# Exploring a minibinder interface on a Gordonia TY-Chap domain

The starting design was a helical minibinder of 66 residues, modelled against a TY-Chap N-terminal domain-containing protein from Gordonia. All structures and effects of sequence changes described here were computed, not measured.

Target sequence: MTTSPEQIITDTWRDFTEDLAARLGDLAPGRFDFLEAFRASDRLQLITFRATKPGRIRCTIADDALGDDGHSDAALTSAGFRHLPSRREHVLDITRHQHGVTAVHCIRLLRETWDIPFPTFLLLRDACRTATPFADHAPLYSAATKRHLWAVPDLED

Starting binder: KKMTKKEEALELLKEKGYSDPFARAVVAFLFFFKDKLTEEEFEAFVEQMFKKYKEPFEIVFNAFNQ

Predicted starting complex, target first:
Amino acid sequence: MTTSPEQIITDTWRDFTEDLAARLGDLAPGRFDFLEAFRASDRLQLITFRATKPGRIRCTIADDALGDDGHSDAALTSAGFRHLPSRREHVLDITRHQHGVTAVHCIRLLRETWDIPFPTFLLLRDACRTATPFADHAPLYSAATKRHLWAVPDLED
Amino acid sequence: KKMTKKEEALELLKEKGYSDPFARAVVAFLFFFKDKLTEEEFEAFVEQMFKKYKEPFEIVFNAFNQ
């Protein structure tokens, strides 16, 4: 099957978006996930998703994850985030029914504001407020998407 | 057992100072496309990616072609 690189990128981001949407739809009260990017020398936490009560989710982007240009602020405003200057955060409060459109907006930010080229550079990590955060969950690409997005094929010479 | 081309690329990236998770992300990205594109299409794709992430992609591409 012949598929262009652009179509492969588009399809892979669509699959990642669907996985994120499903994860947000299932996020239990008292738990939260955060989306991190693998950068050259560090990991940067980009977006935190917190279930604040049944049916409600707060998406948070710290100002420190953004550049100081107006394009980042405009992109967040366009996605529905509001700036909380005293907290140095941008926040978006959604109902659980909005998880699909919210995932789409988040992916657009990843691709266009943070210039993430492909989902292999991302990790969606679950954290529990009081439990070992990694005991119950794997990175986004290790459970649902790992074989699709993270796994490096075994190639023998 | 000799190193695969993927393992060689990972080691070269880490020698240049890139973190292990980032190096794995770059290798996974390029090999994902390598498996799905013709050699000509893959070379054109990698050339475009050089414009954005020149050094890491150049390291993996060169290791692949040795």

The binder's second helix laid Phe22, Ala25, Phe29, Phe32 and Phe33 across a largely nonpolar target surface, running from Phe38 through Pro117, Phe118, Thr120 and Phe121 to Pro5, Ile8 and Ile9. The loop before this helix hydrogen-bonded to target Ala40, while the third helix reached target Pro5 and Asp115. Every substitution below was made in the binder.

## Round 1: K2L, A28F, F32E

Lys2 had no regular partner, Ala28 touched target Thr120, and Phe32 lay against target Ile8 and Phe118. For this variant, predicted association was strongly disfavored relative to the starting design, which was kept. No reliable pose emerged. Putting a charge against nonpolar side chains at position 32 was a plausible cost, though no substitution was tested alone.

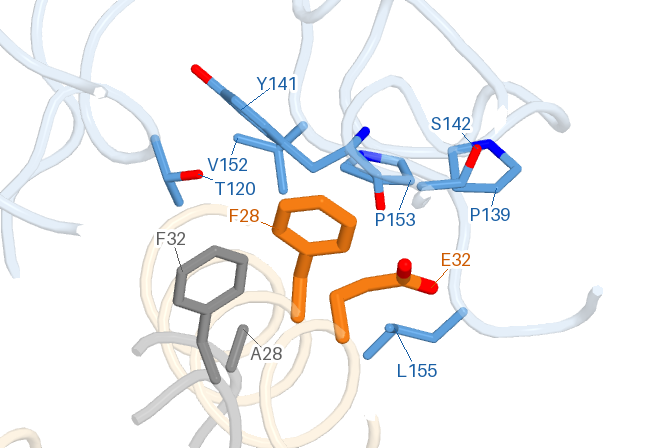
A28F and F32E, with old side chains gray, new ones orange and target residues, including Thr120, Val152 and Pro153, blue. In every panel, a dashed line is a polar contact in that particular model; the text goes by what most predictions agree on, which may be fewer bonds.

## Round 2: M3Y, P21E, K36E

Met3 made no lasting contact, Pro21 rested on target Phe38, and Lys36 leaned on target Ile8. This binder was expected to bind far less avidly than the best design so far and was dropped. Its placement was uncertain, so contacts could not reveal which substitution mattered.

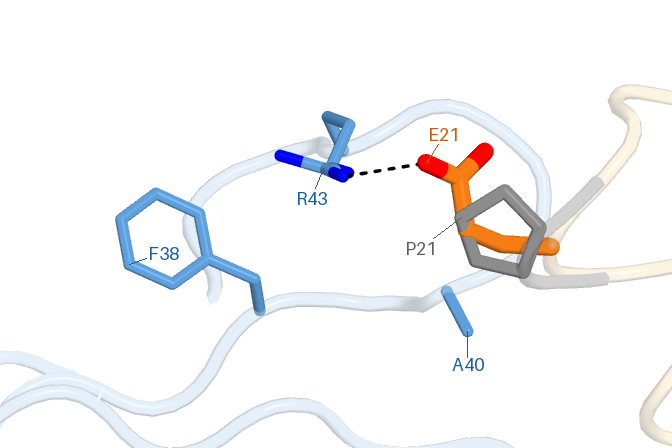
P21E with target Phe38, Ala40 and Arg43.

## Round 3: A25L, A28F, F32W

Ala25 sat against target Thr120 and Phe121, its backbone hydrogen-bonded to Thr120. Ala28 also met Thr120, and Phe32 met target Ile8 and Phe118. Predicted binding was much weaker than that of the best design so far, which stayed. The complex was poorly defined. Enlarging three residues on one helix face may have held it away from the target.

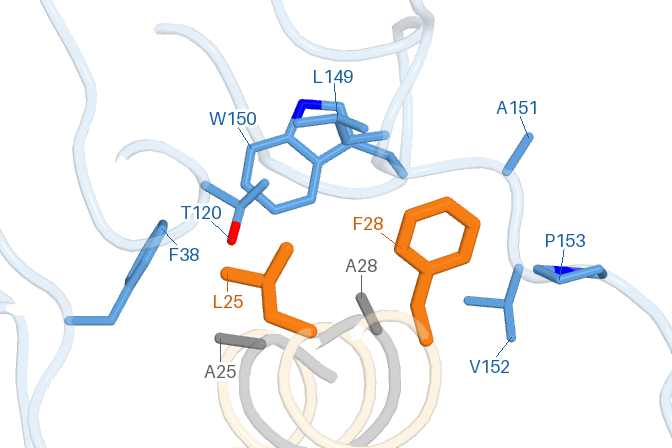
A25L and A28F with target Phe38, Thr120 and Trp150.

## Round 4: A25Y, F32A, F45D

Ala25 nestled against target Thr120 and Phe121, Phe32 covered target Ile8 and Phe118, and Phe45 touched target Pro5. Modelled association was heavily disfavored against the best design so far, and the variant was discarded. It had no dependable pose. Crowding at position 25 and the loss of two aromatic rings could each have contributed.

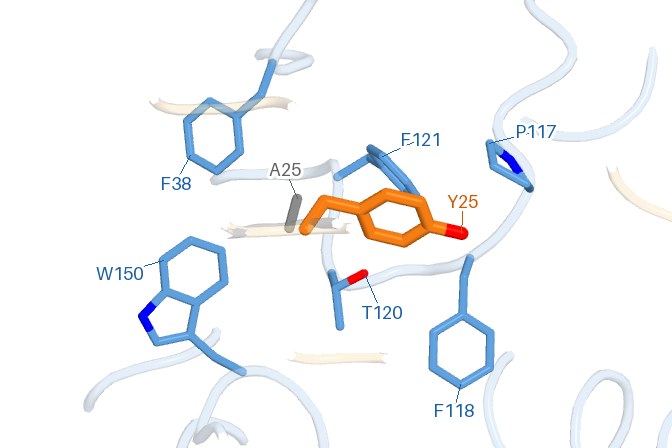
A25Y, laid onto the earlier design's pose, with target Phe38, Thr120 and Phe121.

## Round 5: F45Q, K52Y

In the third helix, Phe45 contacted target Pro5 and Lys52 formed a salt bridge with target Asp115. The variant was predicted to bind less avidly than the best design so far, so neither change was kept. Its position was unresolved. Glutamine may have covered the proline poorly, or tyrosine may have fitted badly beside the aspartate.

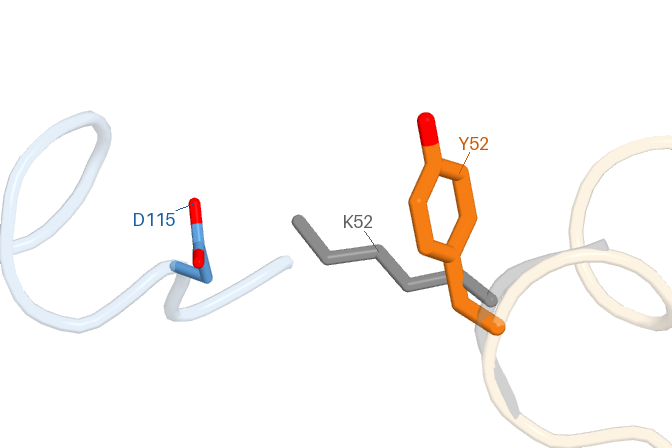
K52Y, laid onto the earlier design's pose, with target Asp115.

## Round 6: K6R, Y18P, F32Y

Lys6 touched target Pro153 and Asp154, Tyr18 touched target Ala40, and Phe32 met target Ile8 and Phe118. Computed binding was on par with that of the best design so far, which was retained. The pose shifted: Arg6 had no steady partner, Pro18 met target Val152, and Tyr32 added target Leu140 to the original contacts. Tyrosine apparently preserved what the phenylalanine ring supplied.

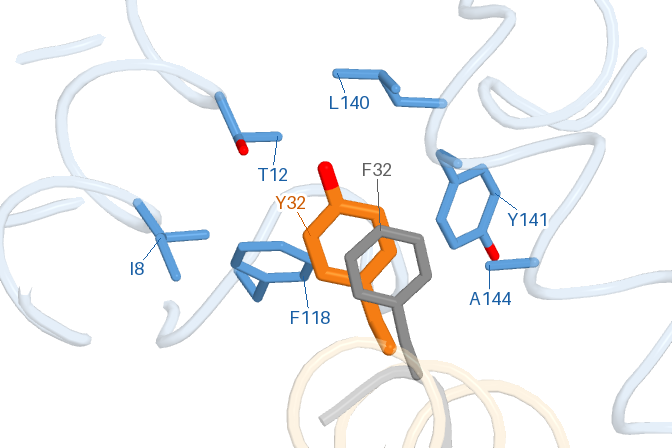
F32Y, with the old binder laid onto the new pose, beside target Ile8, Phe118 and Leu140.

## Round 7: S19A, F33D

Ser19 shared a backbone hydrogen bond with target Ala40 and touched target Ser41. Phe33 lay among target Pro5, Ile8, Ile9 and Phe118. Predicted association was far less favorable than for the best design so far, and the pair was dropped. No clear pose was found. Alanine can still form backbone bonds, so the likelier cost was burying aspartate in a nonpolar patch.

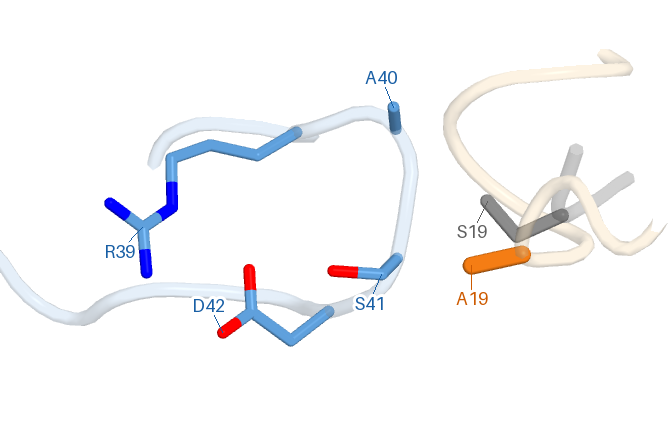
S19A with target Arg39, Ala40 and Ser41.

## Round 8: F31E, K52A

Phe31 had no consistent target contact, while Lys52 paired with target Asp115. This binder was expected to bind about as avidly as the best design so far and was not carried forward. Neither new residue engaged the target, but in a shifted pose binder Phe50 reached target Ile9 and Pro117, and binder Phe57 reached target Phe121. The salt bridge seemed dispensable, although those contacts may have compensated.

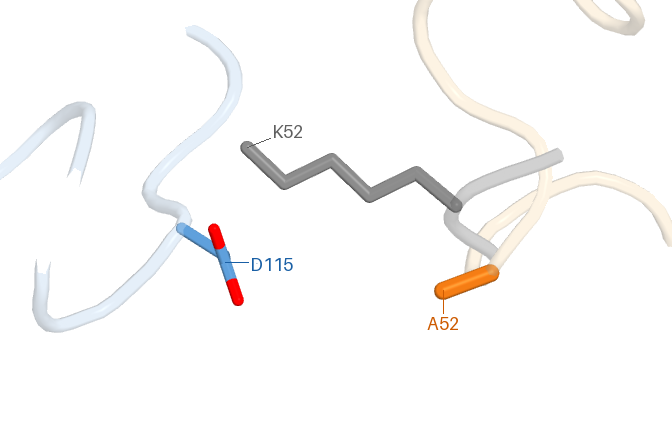
K52A with target Asp115.

## Round 9: A25M, F32S, L37F

Ala25 adjoined target Thr120 and Phe121, Phe32 met target Ile8 and Phe118, and Leu37, in a loop, touched target Pro5. Modelled binding was weaker than that of the best design so far, which stood. The pose was uncertain. Even flexible methionine may have been too large at position 25, while serine gave up a ring's worth of nonpolar surface.

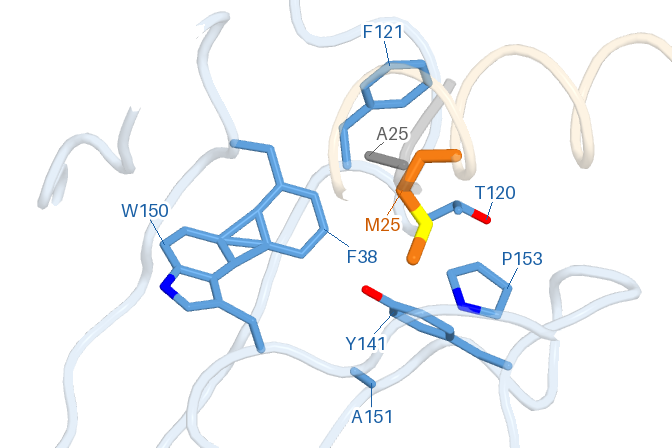
A25M with target Phe38, Thr120 and Phe121.

## Round 10: A28G, F29S

Ala28 touched target Thr120, and Phe29 spanned target Pro117, Phe118 and Phe121. Association was predicted to be disfavored relative to the best design so far, and both changes were discarded. The binder could not be placed reliably. Serine probably left the central patch uncovered, and glycine tends to destabilize helices.

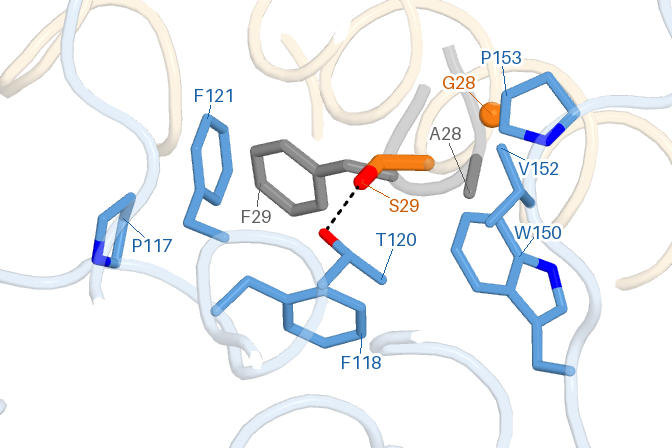
F29S and A28G with target Pro117, Phe118, Thr120 and Phe121.

## Round 11: A25Y, F33Q

Ala25 fitted against target Thr120 and Phe121, while Phe33 contacted target Pro5, Ile8, Ile9 and Phe118. The variant was expected to bind much less avidly than the best design so far and was set aside. No trustworthy pose resulted. Unlike aspartate in round 7, glutamine was uncharged, but either lost nonpolar contact at position 33 or bulk at 25 could explain the outcome.

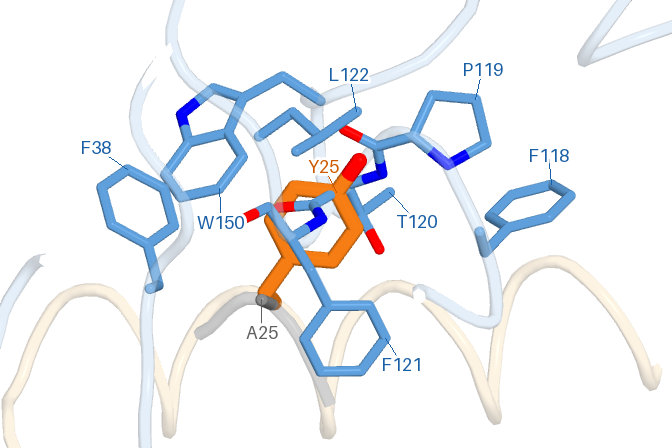
A25Y, laid onto the earlier design's pose, with target Thr120, Phe121 and Trp150.

## Round 12: L37K, Y53W

Leu37 rested on target Pro5. Tyr53 touched target Pro117 and hydrogen-bonded to the backbone of target Asp115. Computed binding fell below that of the best design so far, which was kept. The arrangement was unclear. Lysine brought charge to a nonpolar contact and tryptophan lacked tyrosine's hydroxyl, so either might have mattered.

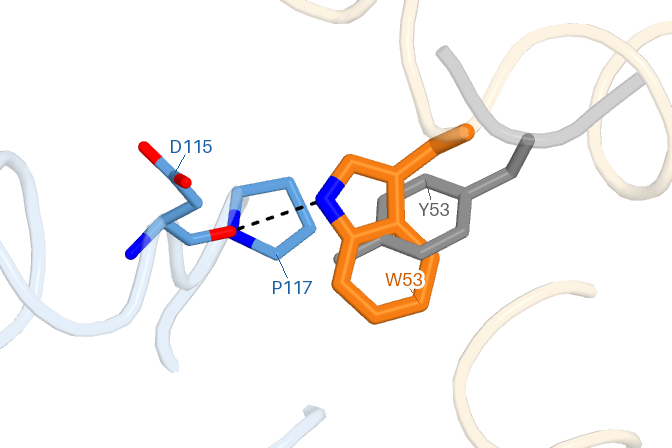
Y53W with target Asp115 and Pro117.

## Round 13: K5N, A25F

Lys5 had no lasting partner, whereas Ala25 sat close against target Thr120 and Phe121. Predicted association was strongly disfavored compared with the best design so far, and the variant was dropped. Its pose was undetermined. With Lys5 outside the interface, this was the clearest hint that position 25 lacked room for a large side chain.

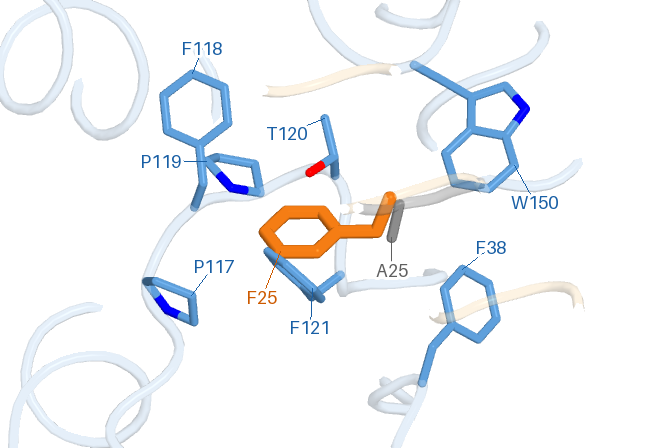
A25F, laid onto the earlier design's pose, with target Phe38, Thr120 and Phe121.

## Round 14: F29L, L37R, E41M

Phe29 covered target Pro117, Phe118 and Phe121, Leu37 met target Pro5, and Glu41 only grazed target Thr2. This binder was predicted to bind less avidly than the best design so far, which remained. No firm pose emerged. Leucine may have filled the aromatic site incompletely, or arginine may have suited Pro5 poorly.

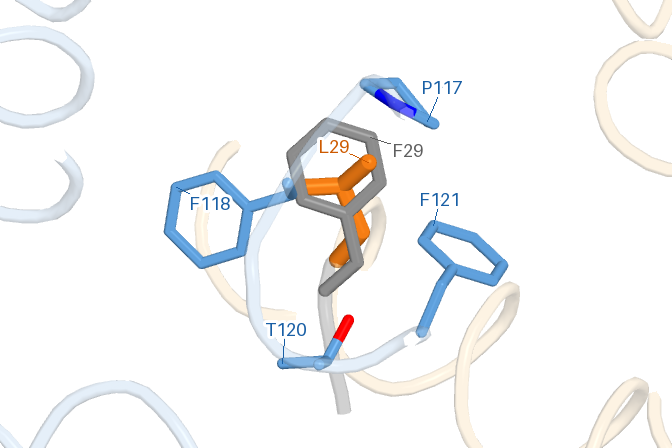
F29L with target Pro117, Phe118 and Phe121.

## Round 15: E7Y, F22Y, A28L

Glu7 had no regular contact, Phe22 lay against target Phe38, Arg39, Ala40 and Phe121, and Ala28 touched target Thr120. Modelled binding was stronger than that of the best design so far, and all three substitutions were carried forward.

Tyr7 hydrogen-bonded to the backbone of target Leu155, Glu156 and Asp157. Tyr22 kept its predecessor's partners, and Leu28 reached target Leu149, Pro153 and Leu155. Engaging the target's C-terminal stretch probably helped, though the credit could not be divided. Position 28 evidently had room for more than alanine, so the losses with A28F may have reflected ring shape or the accompanying changes.

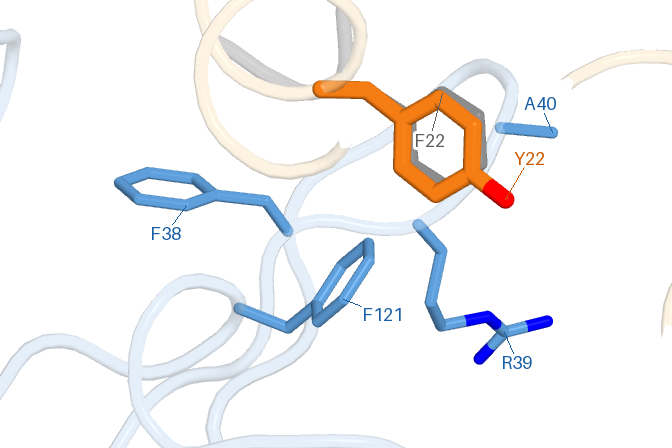
F22Y with target Phe38, Arg39, Ala40 and Phe121.

## Round 16: F29Y, L37V

Phe29 contacted target Pro117, Phe118 and Phe121, and Leu37 contacted target Pro5. Predicted association was far less favorable than for the best design so far, so the round 15 design stayed. The complex was ill defined. A buried hydroxyl at position 29 could have been costly, as could valine's shorter reach.

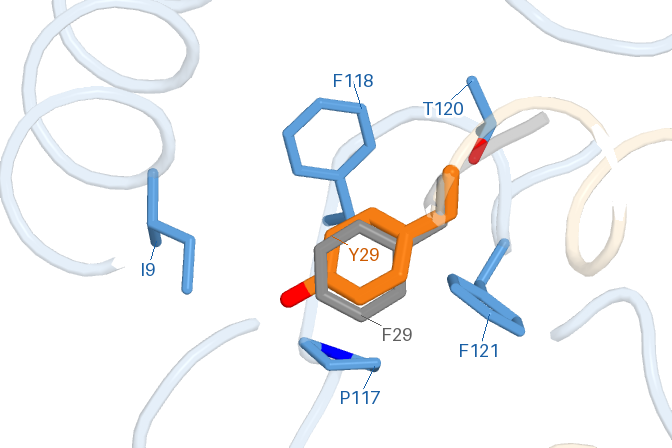
F29Y with target Pro117, Phe118 and Phe121.

## Round 17: K6W, P21D

Lys6 now touched target Leu155, and Pro21 rested on target Phe38. This binder was expected to bind far more avidly than the best design so far and replaced it.

Asp21 kept the Phe38 contact and formed a salt bridge with target Arg43. Trp6 had no steady partner, and binder Tyr7 lost its hydrogen bond, and Leu28 its contact, to target Leu155. The salt bridge was the likeliest source of the gain, although it was not isolated. Glutamate here had accompanied a large loss in round 2, so charge alone guaranteed nothing: side-chain length or the other substitutions may have made the difference.

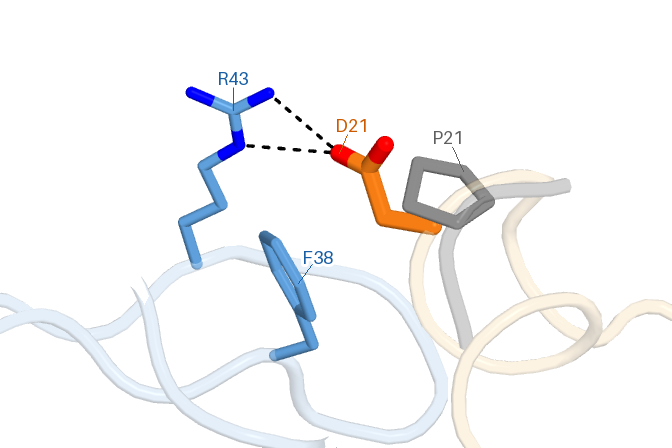
P21D with target Phe38 and Arg43.

## Round 18: E11L, E41Q

Neither Glu11 nor Glu41 contacted the target consistently. Computed binding was on par with that of the best design so far, and the changes were not kept. Leu11 stayed out of contact and Gln41 just brushed target Thr2, suggesting that both positions were peripheral.

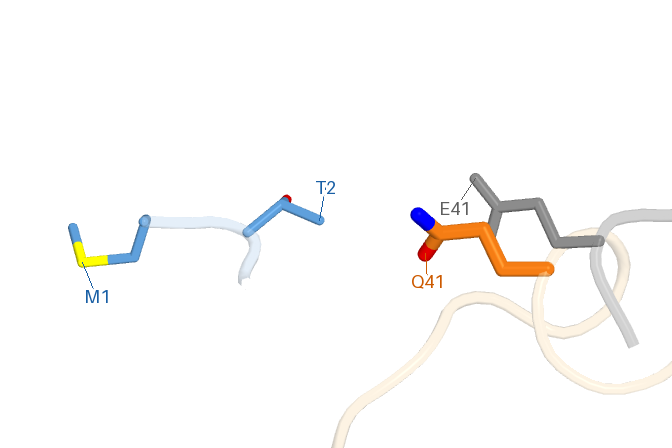
E41Q with target Met1 and Thr2.

## What this target wants from a binder

The best design overall came from round 17 and carried K6W, E7Y, P21D, F22Y and A28L. It was predicted to bind far better than the start, with a confidently modelled interface.

Final binder: KKMTKWYEALELLKEKGYSDDYARAVVLFLFFFKDKLTEEEFEAFVEQMFKKYKEPFEIVFNAFNQ

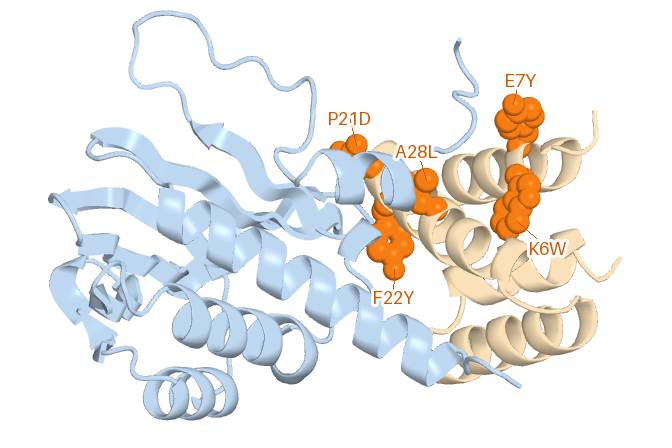
The final complex, with the target pale blue, the binder pale orange and side chains that differ from the start as orange spheres.

The predictions favored a nonpolar helix face, with phenylalanine at binder position 29 over target Pro117, Phe118 and Phe121, and another at 33 against target Pro5, Ile8, Ile9 and Phe118. Phenylalanine or tyrosine suited positions 22 and 32. Alanine at 25 let the helix approach target Thr120, whereas leucine at 28 reached out to target Leu149, Trp150 and Val152 in the final model.

At the edges, the predictions favored aspartate at binder position 21 facing target Arg43, Ser19 hydrogen-bonding to the backbone of target Arg39 and Ala40, and Leu37 and Phe45 covering target Pro5. Binder Trp6, Tyr7 and Lys52 were not part of the final interface.

Variants with bulk at position 25, polar residues at 33 or 45, small or charged residues at 32, or any tested replacement of Phe29 or Leu37 were all predicted to bind worse. Because substitutions always came in groups, these are patterns to avoid rather than proven individual effects.